Target, the bacterial signal transduction protein TRAP: MYIVTNRIKMKKGFAEKFAPMFTKGGALQEMKGFIKVETWNIQDIEDNDELHVNMWWETLEDFEVWKNSDAFKQAHNRGDSSKDQGESPMLGSEIVVAKVETTTE

Starting design, a 91-residue minibinder: GELNLNVYIFRGPGNPEPDVLLVADEKKGAKIVEEKVEVERLSSSEPNLWRVRVKAVVEDKNGRRYPVEETLTVDVPPFGMKTVRVRVPVQ

Predicted complex (target, then binder):
């Protein structure tokens, strides 16, 4: 069993605003090997927010199948170029992959 | 000064379409009192190209209310984010 975590740094106040967008359900919940997704709003950080998006998978192969599905195909960068671009609330992210070695209930 | 409505358009994991978060200029005492957002795919051949229709009512620090209406076309890939600053039509 594996946990794939996206550690996302955000401007202060935004972790709770974005968290629901990562756990809406749908096609992800029906994928082979998907176990759960859970968001962690990291506490005791002074200058920013940090949201951890944790996905549990039975195998890394199952995760890779989902990642490479049509839902994750690369986009072409097209859009409304006449609109004013706002400042992003996202400050950075890091992907961490871990194997679950032991668990207790 | 100037009052804005920030529109954050994000496509989360496993989501077939983007989500939209509206945030008023809270540091200027503004808040959103009504909002309606519609998202539609523009074409099956452009799977990440979306039309976002935003209708909101923003209330300023003095309790005055301003309707805001905007239509956006955005390219939002999986895990992608677009941020748009929409001017509130104040006096």
């Amino acid at each position: 069993m594996y946990i794939v975590t996206n550690r996302i740094k955000m401007k202060k106040g935004f972790a709770e605003k974005f968290a629901p967008m990562f756990t809406k359900g749908g096609a992800l919940q029906e994928m082979k090997g998907f176990i759960k997704v859970e968001t962690w709003n990291i506490q005791d950080i002074e200058d920013n927010d940090e949201l951890h998006v944790n996905m549990w998978w039975e195998t890394l192969e199952d995760f890779e199948v989902w990642k490479n599905s049509d839902a994750f195909k690369q986009a072409h960068n097209r859009g409304d170029s006449s609109k004013d671009q706002g400042e992003s609330p996202m400050l950075g992210s890091e992907i961490v992959v871990a194997k679950v070695e032991t668990t207790t209930e | 000064g100037e009052l804005n409505l920030n529109v954050y358009i994000f496509r989360g994991p496993g989501n077939p379409e983007p989500d939209v978060l509206l945030v008023a200029d809270e540091k200027k005492g503004a808040k959103i009192v009504e909002e309606k957002v519609e998202v539609e795919r523009l074409s099956s051949s452009e799977p990440n190209l979306w039309r976002v229709r935003v209708k909101a009512v923003v209330e300023d620090k003095n309790g005055r209310r301003y309707p805001v209406e905007e239509t956006l076309t955005v390219d939002v890939p999986p895990f992608g984010m677009k941020t748009v600053r929409v001017r509130v039509p104040v006096q």

The site includes the target's helical Lys17, Phe18, Met21, Phe22 and Trp66, and a stretch running from Asn77 to Met90. All structures and binding effects here are computational predictions, not measurements. Each round modifies the reference, the best design so far. Substitutions are always in the binder.

## Round 1

Loop Gly14 grazes target Leu28, while strand residues Asp19 and Arg85 form salt bridges with target Lys24 and Asp84, and Thr73 pairs backbones with target Asp80. Does the Gly14Ile, Asp19Tyr, Thr73His, Arg85Asn variant gain or lose affinity?

Prediction: It loses a great deal. Ile14 reaches target Leu28 and Val37, but the binder shifts, and those salt bridges and the backbone bond disappear, probably outweighing the added packing.

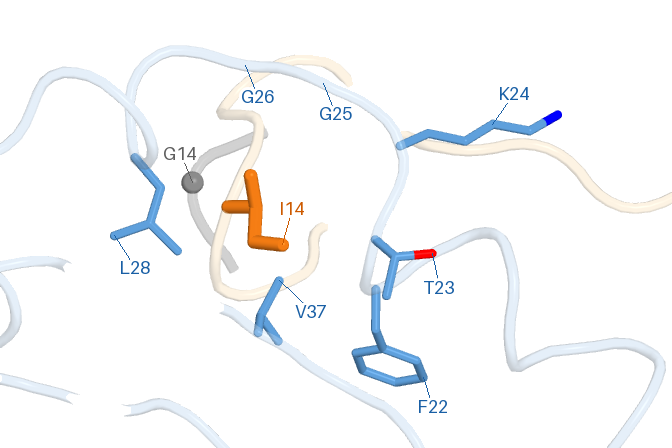
Gly14Ile near target Leu28 and Val37, with old side chains gray, new ones orange and target residues blue. Here and below, any dashes link polar atoms that lie close in one sampled model; the discussion ignores those that don't recur across predictions.

## Round 2

Asp19 lies against target Met21 and pairs with Lys24. Would Asp19Glu make a stronger or weaker binder?

Prediction: Weaker. Glu19 touches both residues but loses the salt bridge, suggesting that reach matters as well as charge.

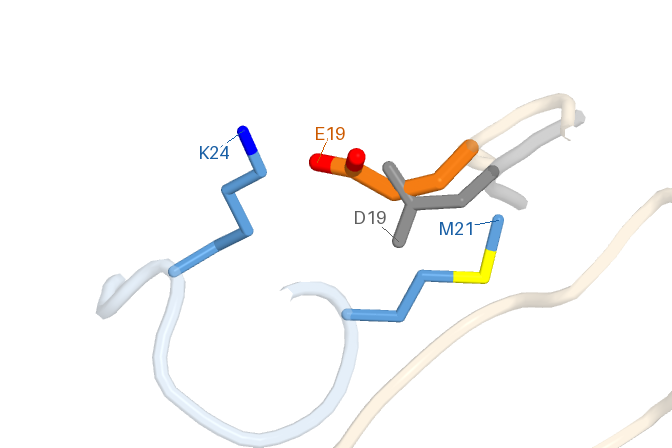
Asp19Glu with target Met21 and Lys24.

## Round 3

Loop Pro13 rests on target Phe22 and Trp66. Which way does affinity move with Pro13Asp?

Prediction: Downward. Asp13 leaves both rings and only brushes nearby residues. A charge probably suits this hydrophobic patch poorly.

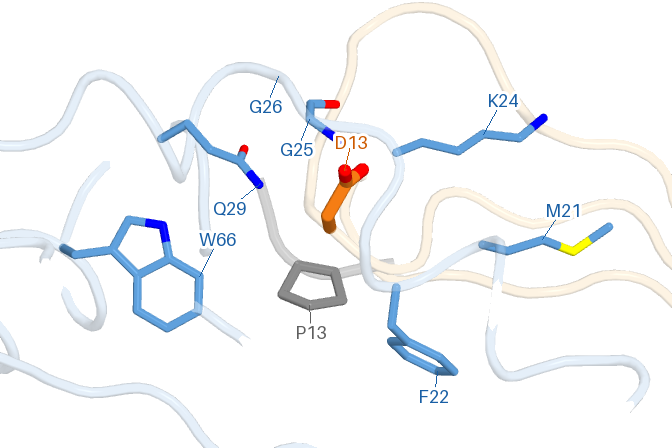
Pro13Asp with target Met21, Phe22 and Trp66.

## Round 4

On the strands, Arg11 has no stable contact, Thr83 pairs backbones with target Gly86, and Arg85 bridges to target Asp84. Do Arg11Glu, Thr83Lys and Arg85Glu together raise or lower affinity?

Prediction: They lower it sharply, and no reliable binding arrangement emerges. Glu85 might repel target Asp84, though no substitution is isolated.

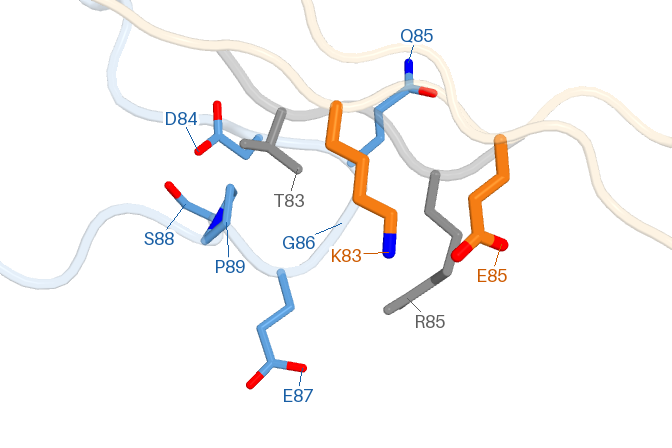
Thr83Lys and Arg85Glu beside target Asp84 through Pro89.

## Round 5

Phe10, on the first strand, contacts target Phe18, Met21 and Phe22. Lys27 and Lys31 lack stable contacts, and Lys82 skims target Asn77. Would Phe10Leu, Lys27Glu, Lys31Arg and Lys82Arg strengthen or weaken binding?

Prediction: Neither; binding is comparable, and the reference stays. Leu10 misses target Phe18 but holds Met21 and Phe22, apparently enough here. The others remain peripheral.

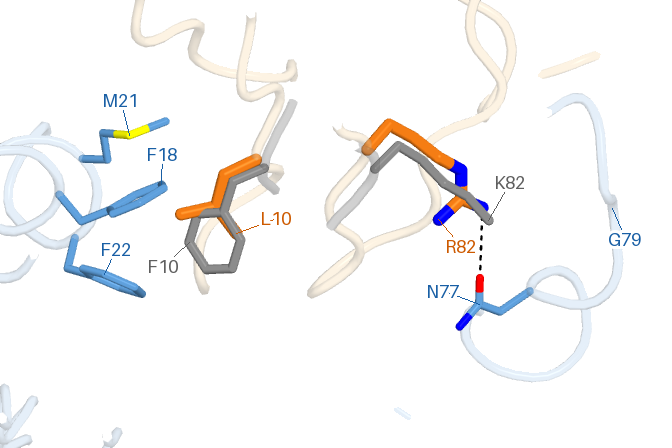
Phe10Leu and Lys82Arg with target Phe18, Met21, Phe22 and Asn77.

## Round 6

Loop Asn48 lightly touches target Gln74. Where does affinity go with Asn48Ile?

Prediction: Downward. Ile48 finds no partner, and binder Glu46 and Leu49 both lose target Arg78. The substitution may unsettle this loop.

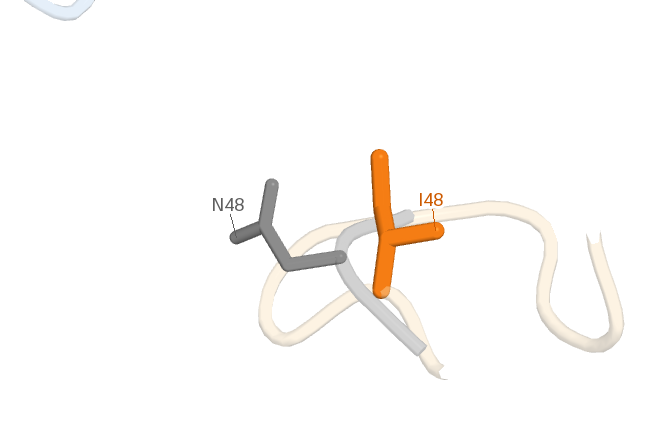
Asn48Ile, with the old binder laid onto the new pose and no target residue close enough to draw.

## Round 7

Pro13 sits on target Phe22 and Trp66, while strand residues Lys31 and Glu69 have no lasting partners. Does the Pro13Phe, Lys31Arg, Glu69Asp variant gain or lose affinity?

Prediction: It loses affinity. Phe13 extends the packing to target Leu28, Val53 and Met55, yet binder Leu49, Thr73 and Arg85 lose contacts. The bulky ring may be accommodated at their expense.

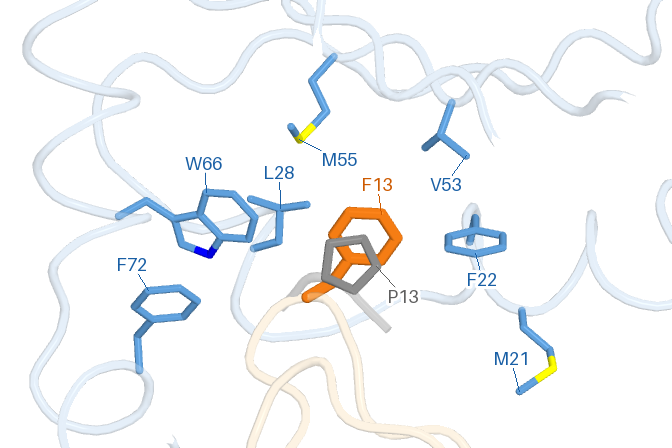
Pro13Phe among target Phe22, Leu28, Val53, Met55 and Trp66.

## Round 8

Strand residues Phe10 and Leu21 flank target Phe18, and Val74 grazes target Arg78 and Gly79. Would Phe10Tyr, Leu21Lys and Val74Ala give a stronger or weaker binder?

Prediction: Much weaker, with no dependable pose. Bringing a hydroxyl and a charge to the hydrophobic patch is a plausible cause.

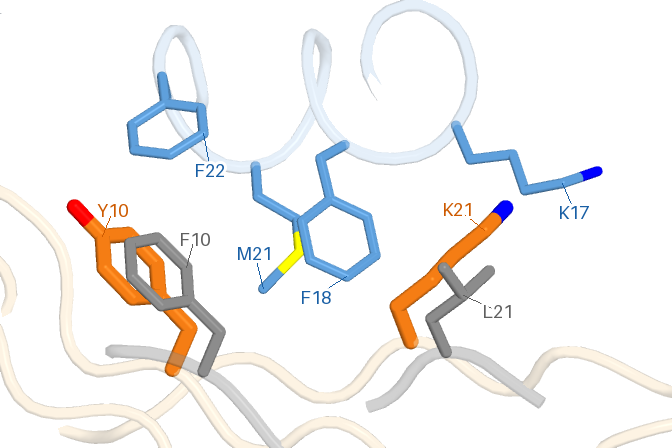
Phe10Tyr and Leu21Lys with target Lys17, Phe18, Met21 and Phe22.

## Round 9

On the strands, Val23 touches target Lys17, Leu49 touches target Arg78, and Thr73 and Thr83 bond to the target backbone. Which way does affinity move with Val23Tyr, Leu49Ala, Thr73Gln and Thr83His?

Prediction: Steeply downward, with no convincing complex. Several separate footholds change together, so the cause cannot be assigned.

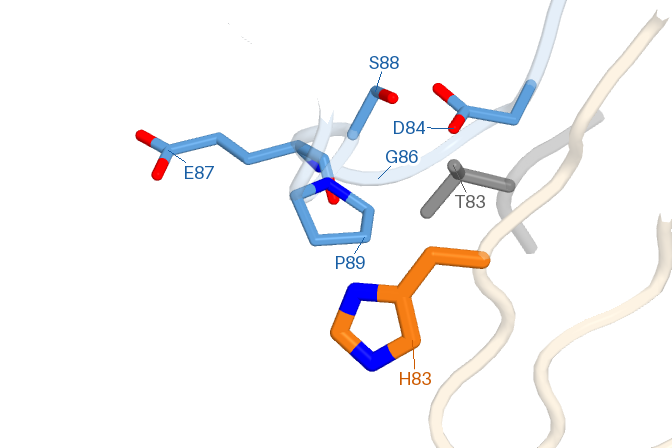
Thr83His beside target Gly86, Glu87 and Pro89.

## Round 10

Loop Gly12 only just reaches target Met21. Does Gly12Ala gain or lose affinity?

Prediction: It gains affinity and becomes the reference. Ala12 nestles against target Met21 and Phe22, and binder Phe10 now reaches target Met90. The methyl group probably fills a small hydrophobic gap and may steady the loop.

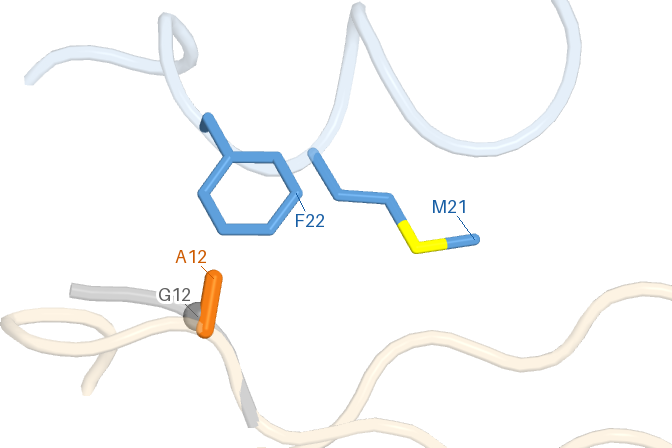
Gly12Ala with target Met21 and Phe22.

## Round 11

Phe10 now contacts target Phe18, Met21, Phe22 and Met90. Would Phe10Ile bind more strongly or more weakly?

Prediction: More weakly. Ile10 keeps the rings but loses both methionines, and binder Met81 leaves target Phe18. Branching near the backbone may fit this space less well than phenylalanine or leucine does.

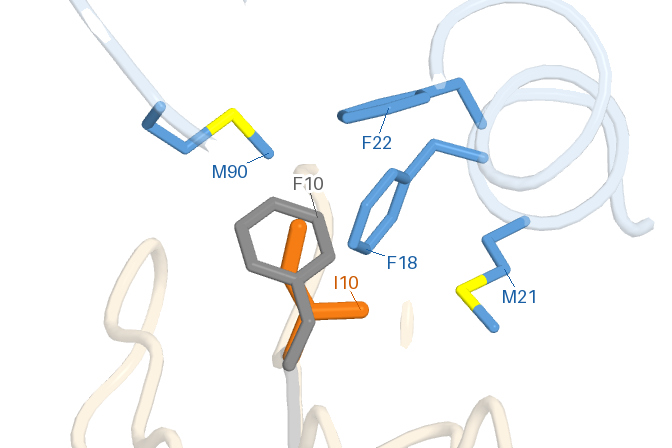
Phe10Ile with target Phe18, Met21, Phe22 and Met90.

## Round 12

Pro13 meets target Phe22 and Trp66, Lys82 brushes target Gln85, and Pro16 and Lys36 have no stable contacts. Where does affinity go with Pro13Asn, Pro16Asp, Lys36Glu and Lys82Arg?

Prediction: Upward, and all four are carried forward. Asn13 hydrogen-bonds to the backbone of target Phe22 and packs against Phe22 and Leu28. Binder Phe79 picks up target Trp66, although binder Asn15 loses a hydrogen bond. Asp16 and Glu36 make no steady contact, and Arg82 stays marginal. A neutral amide may suit position 13 better than aspartate's charge, but its share of the gain is unknown.

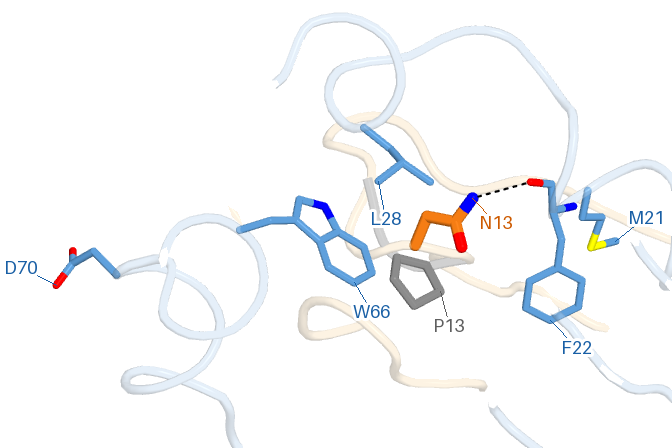
Pro13Asn with target Phe22, Leu28 and Trp66.

## Round 13

Loop Pro78 has no steady partner in this reference. Does Pro78Gln gain or lose affinity?

Prediction: It loses heavily. Gln78 reaches target Asp70, while binder Ala12 loses target Met21. The contacts hardly explain so large a drop; proline may hold the loop in shape.

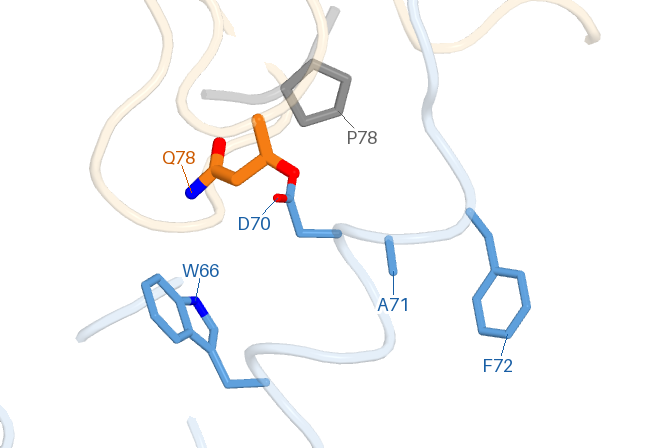
Pro78Gln with target Trp66, Asp70 and Ala71.

## Round 14

Loop residues Asn48 and Pro77 skim target Ala75, and strand residue Glu70 has no stable contact. Would Asn48Asp, Glu70Leu and Pro77Ala make a stronger or weaker binder?

Prediction: Much weaker. Ala77 settles onto target Ala75, while Asp48 and Leu70 find no partners. These small contact changes leave the loss unexplained.

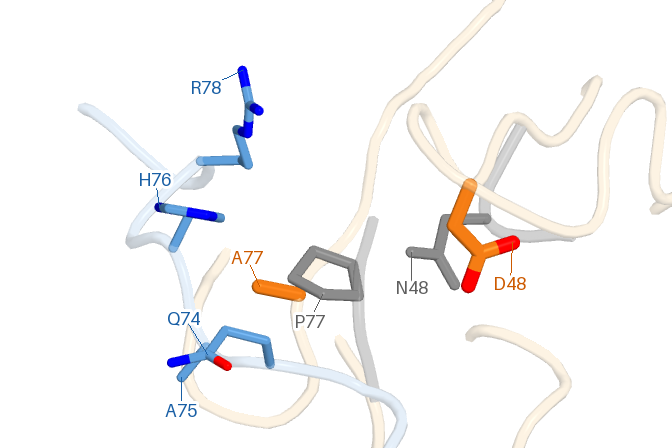
Pro77Ala and Asn48Asp near target Gln74, Ala75 and His76.

## Round 15

Phe10 covers target Phe18, Met21 and Phe22, loop Glu26 pairs with target Lys17, Pro77 grazes target Ala75, and strand Phe79 touches target Trp66. Which way does affinity move with Phe10Leu, Glu26Arg, Pro77Gly and Phe79Tyr?

Prediction: Downward. Leu10, Gly77 and Tyr79 preserve their contacts, but Arg26 gives up the salt bridge. That charge reversal is a likely contributor, perhaps alongside a more flexible loop at Gly77.

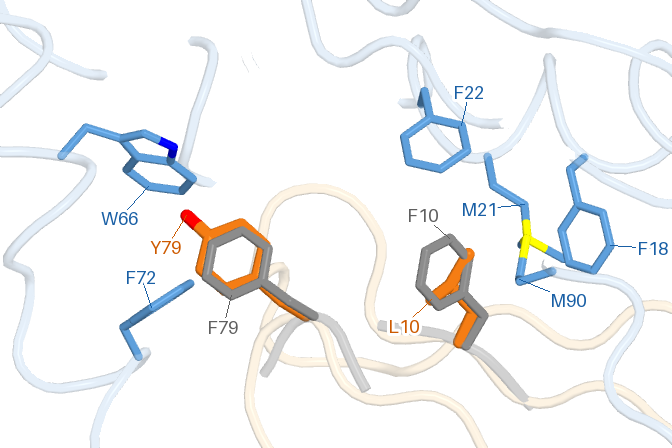
Phe10Leu and Phe79Tyr with target Phe18, Met21, Phe22 and Trp66.

## Round 16

On the last strand, Met81 packs against target Phe18, Pro89 and Met90, and Arg85 now only brushes target Gly86. Glu69 has no lasting contact. Does the Glu69Asp, Met81Leu, Arg85Gln variant gain or lose affinity?

Prediction: It gains affinity and becomes the reference. Leu81 keeps the same hydrophobic partners, and Asp69 has none. Binder Gln85 and Thr83 both form hydrogen bonds with target Gln85. A better fit along this strand may explain the gain, though the substitutions are not separated.

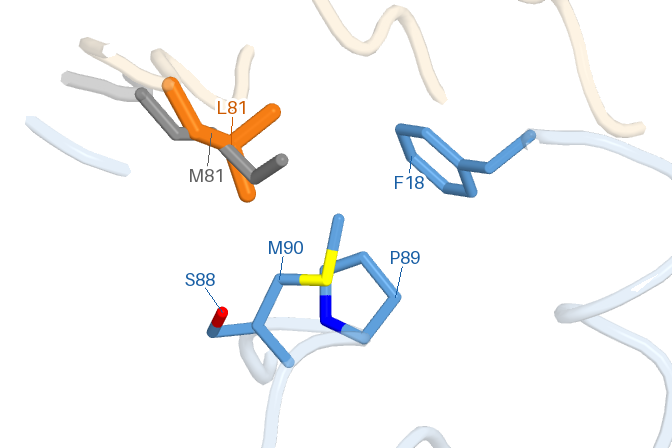
Met81Leu with target Phe18, Pro89 and Met90.

## Round 17

On the strands, Val20 grazes target Met21, Leu21 contacts target Lys17 and Phe18, Leu81 covers target Phe18, Pro89 and Met90, and Gln85 bonds to target Gln85. Would Val20Asp, Leu21Ile, Leu81Lys and Gln85Asn strengthen or weaken binding?

Prediction: They weaken it greatly, and the binder shifts. Ile21 still packs and Asp20 stays marginal, but Lys81 abandons its hydrophobic partners and Asn85 loses the hydrogen bond. A charge at position 81 is probably costly.

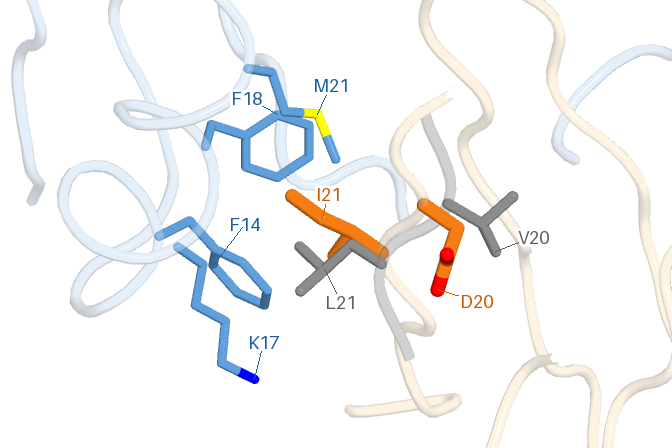
Leu21Ile and Val20Asp with target Lys17, Phe18 and Met21.

## What the target wants

The best design comes from round 16 and is predicted to bind far better than the start, with a confidently modelled interface.

Final sequence: GELNLNVYIFRANGNDEPDVLLVADEKKGAKIVEEEVEVERLSSSEPNLWRVRVKAVVEDKNGRRYPVDETLTVDVPPFGLRTVQVRVPVQ

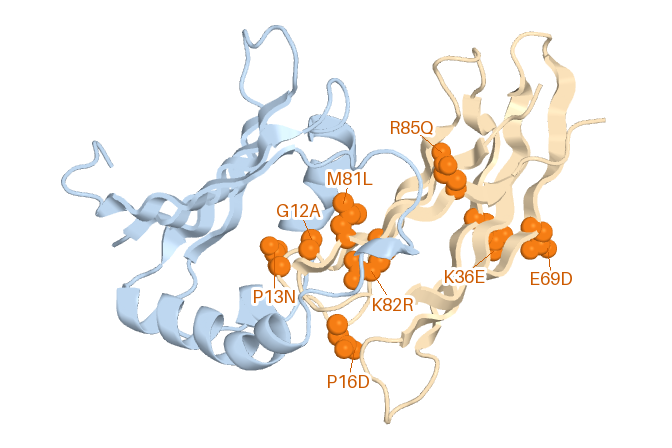
The final complex, with the target pale blue, the binder pale orange and side chains that differ from the start as orange spheres.

The predictions favor hydrophobic cover for target Phe18, Met21, Phe22 and their neighbors, supplied by binder Tyr8, Phe10, Leu21 and Leu81, with Phe79 against target Trp66. A small methyl side chain helps at binder position 12, and the best design has a neutral, hydrogen-bonding asparagine at 13.

Around this patch, they favor acidic binder residues facing the target's lysines: Asp19 for Lys24 and Glu26 for Lys17. Binder Thr83 and Gln85 secure the other edge through hydrogen bonds with target Gln85.

The predictions argue against charges in the hydrophobic patch, isoleucine at binder position 10 or 48, a longer acid at 19, and replacing Pro78. Bulky residues at binder positions 13 and 14 and replacements of Pro77 also appear only in poorer designs, though always alongside other substitutions.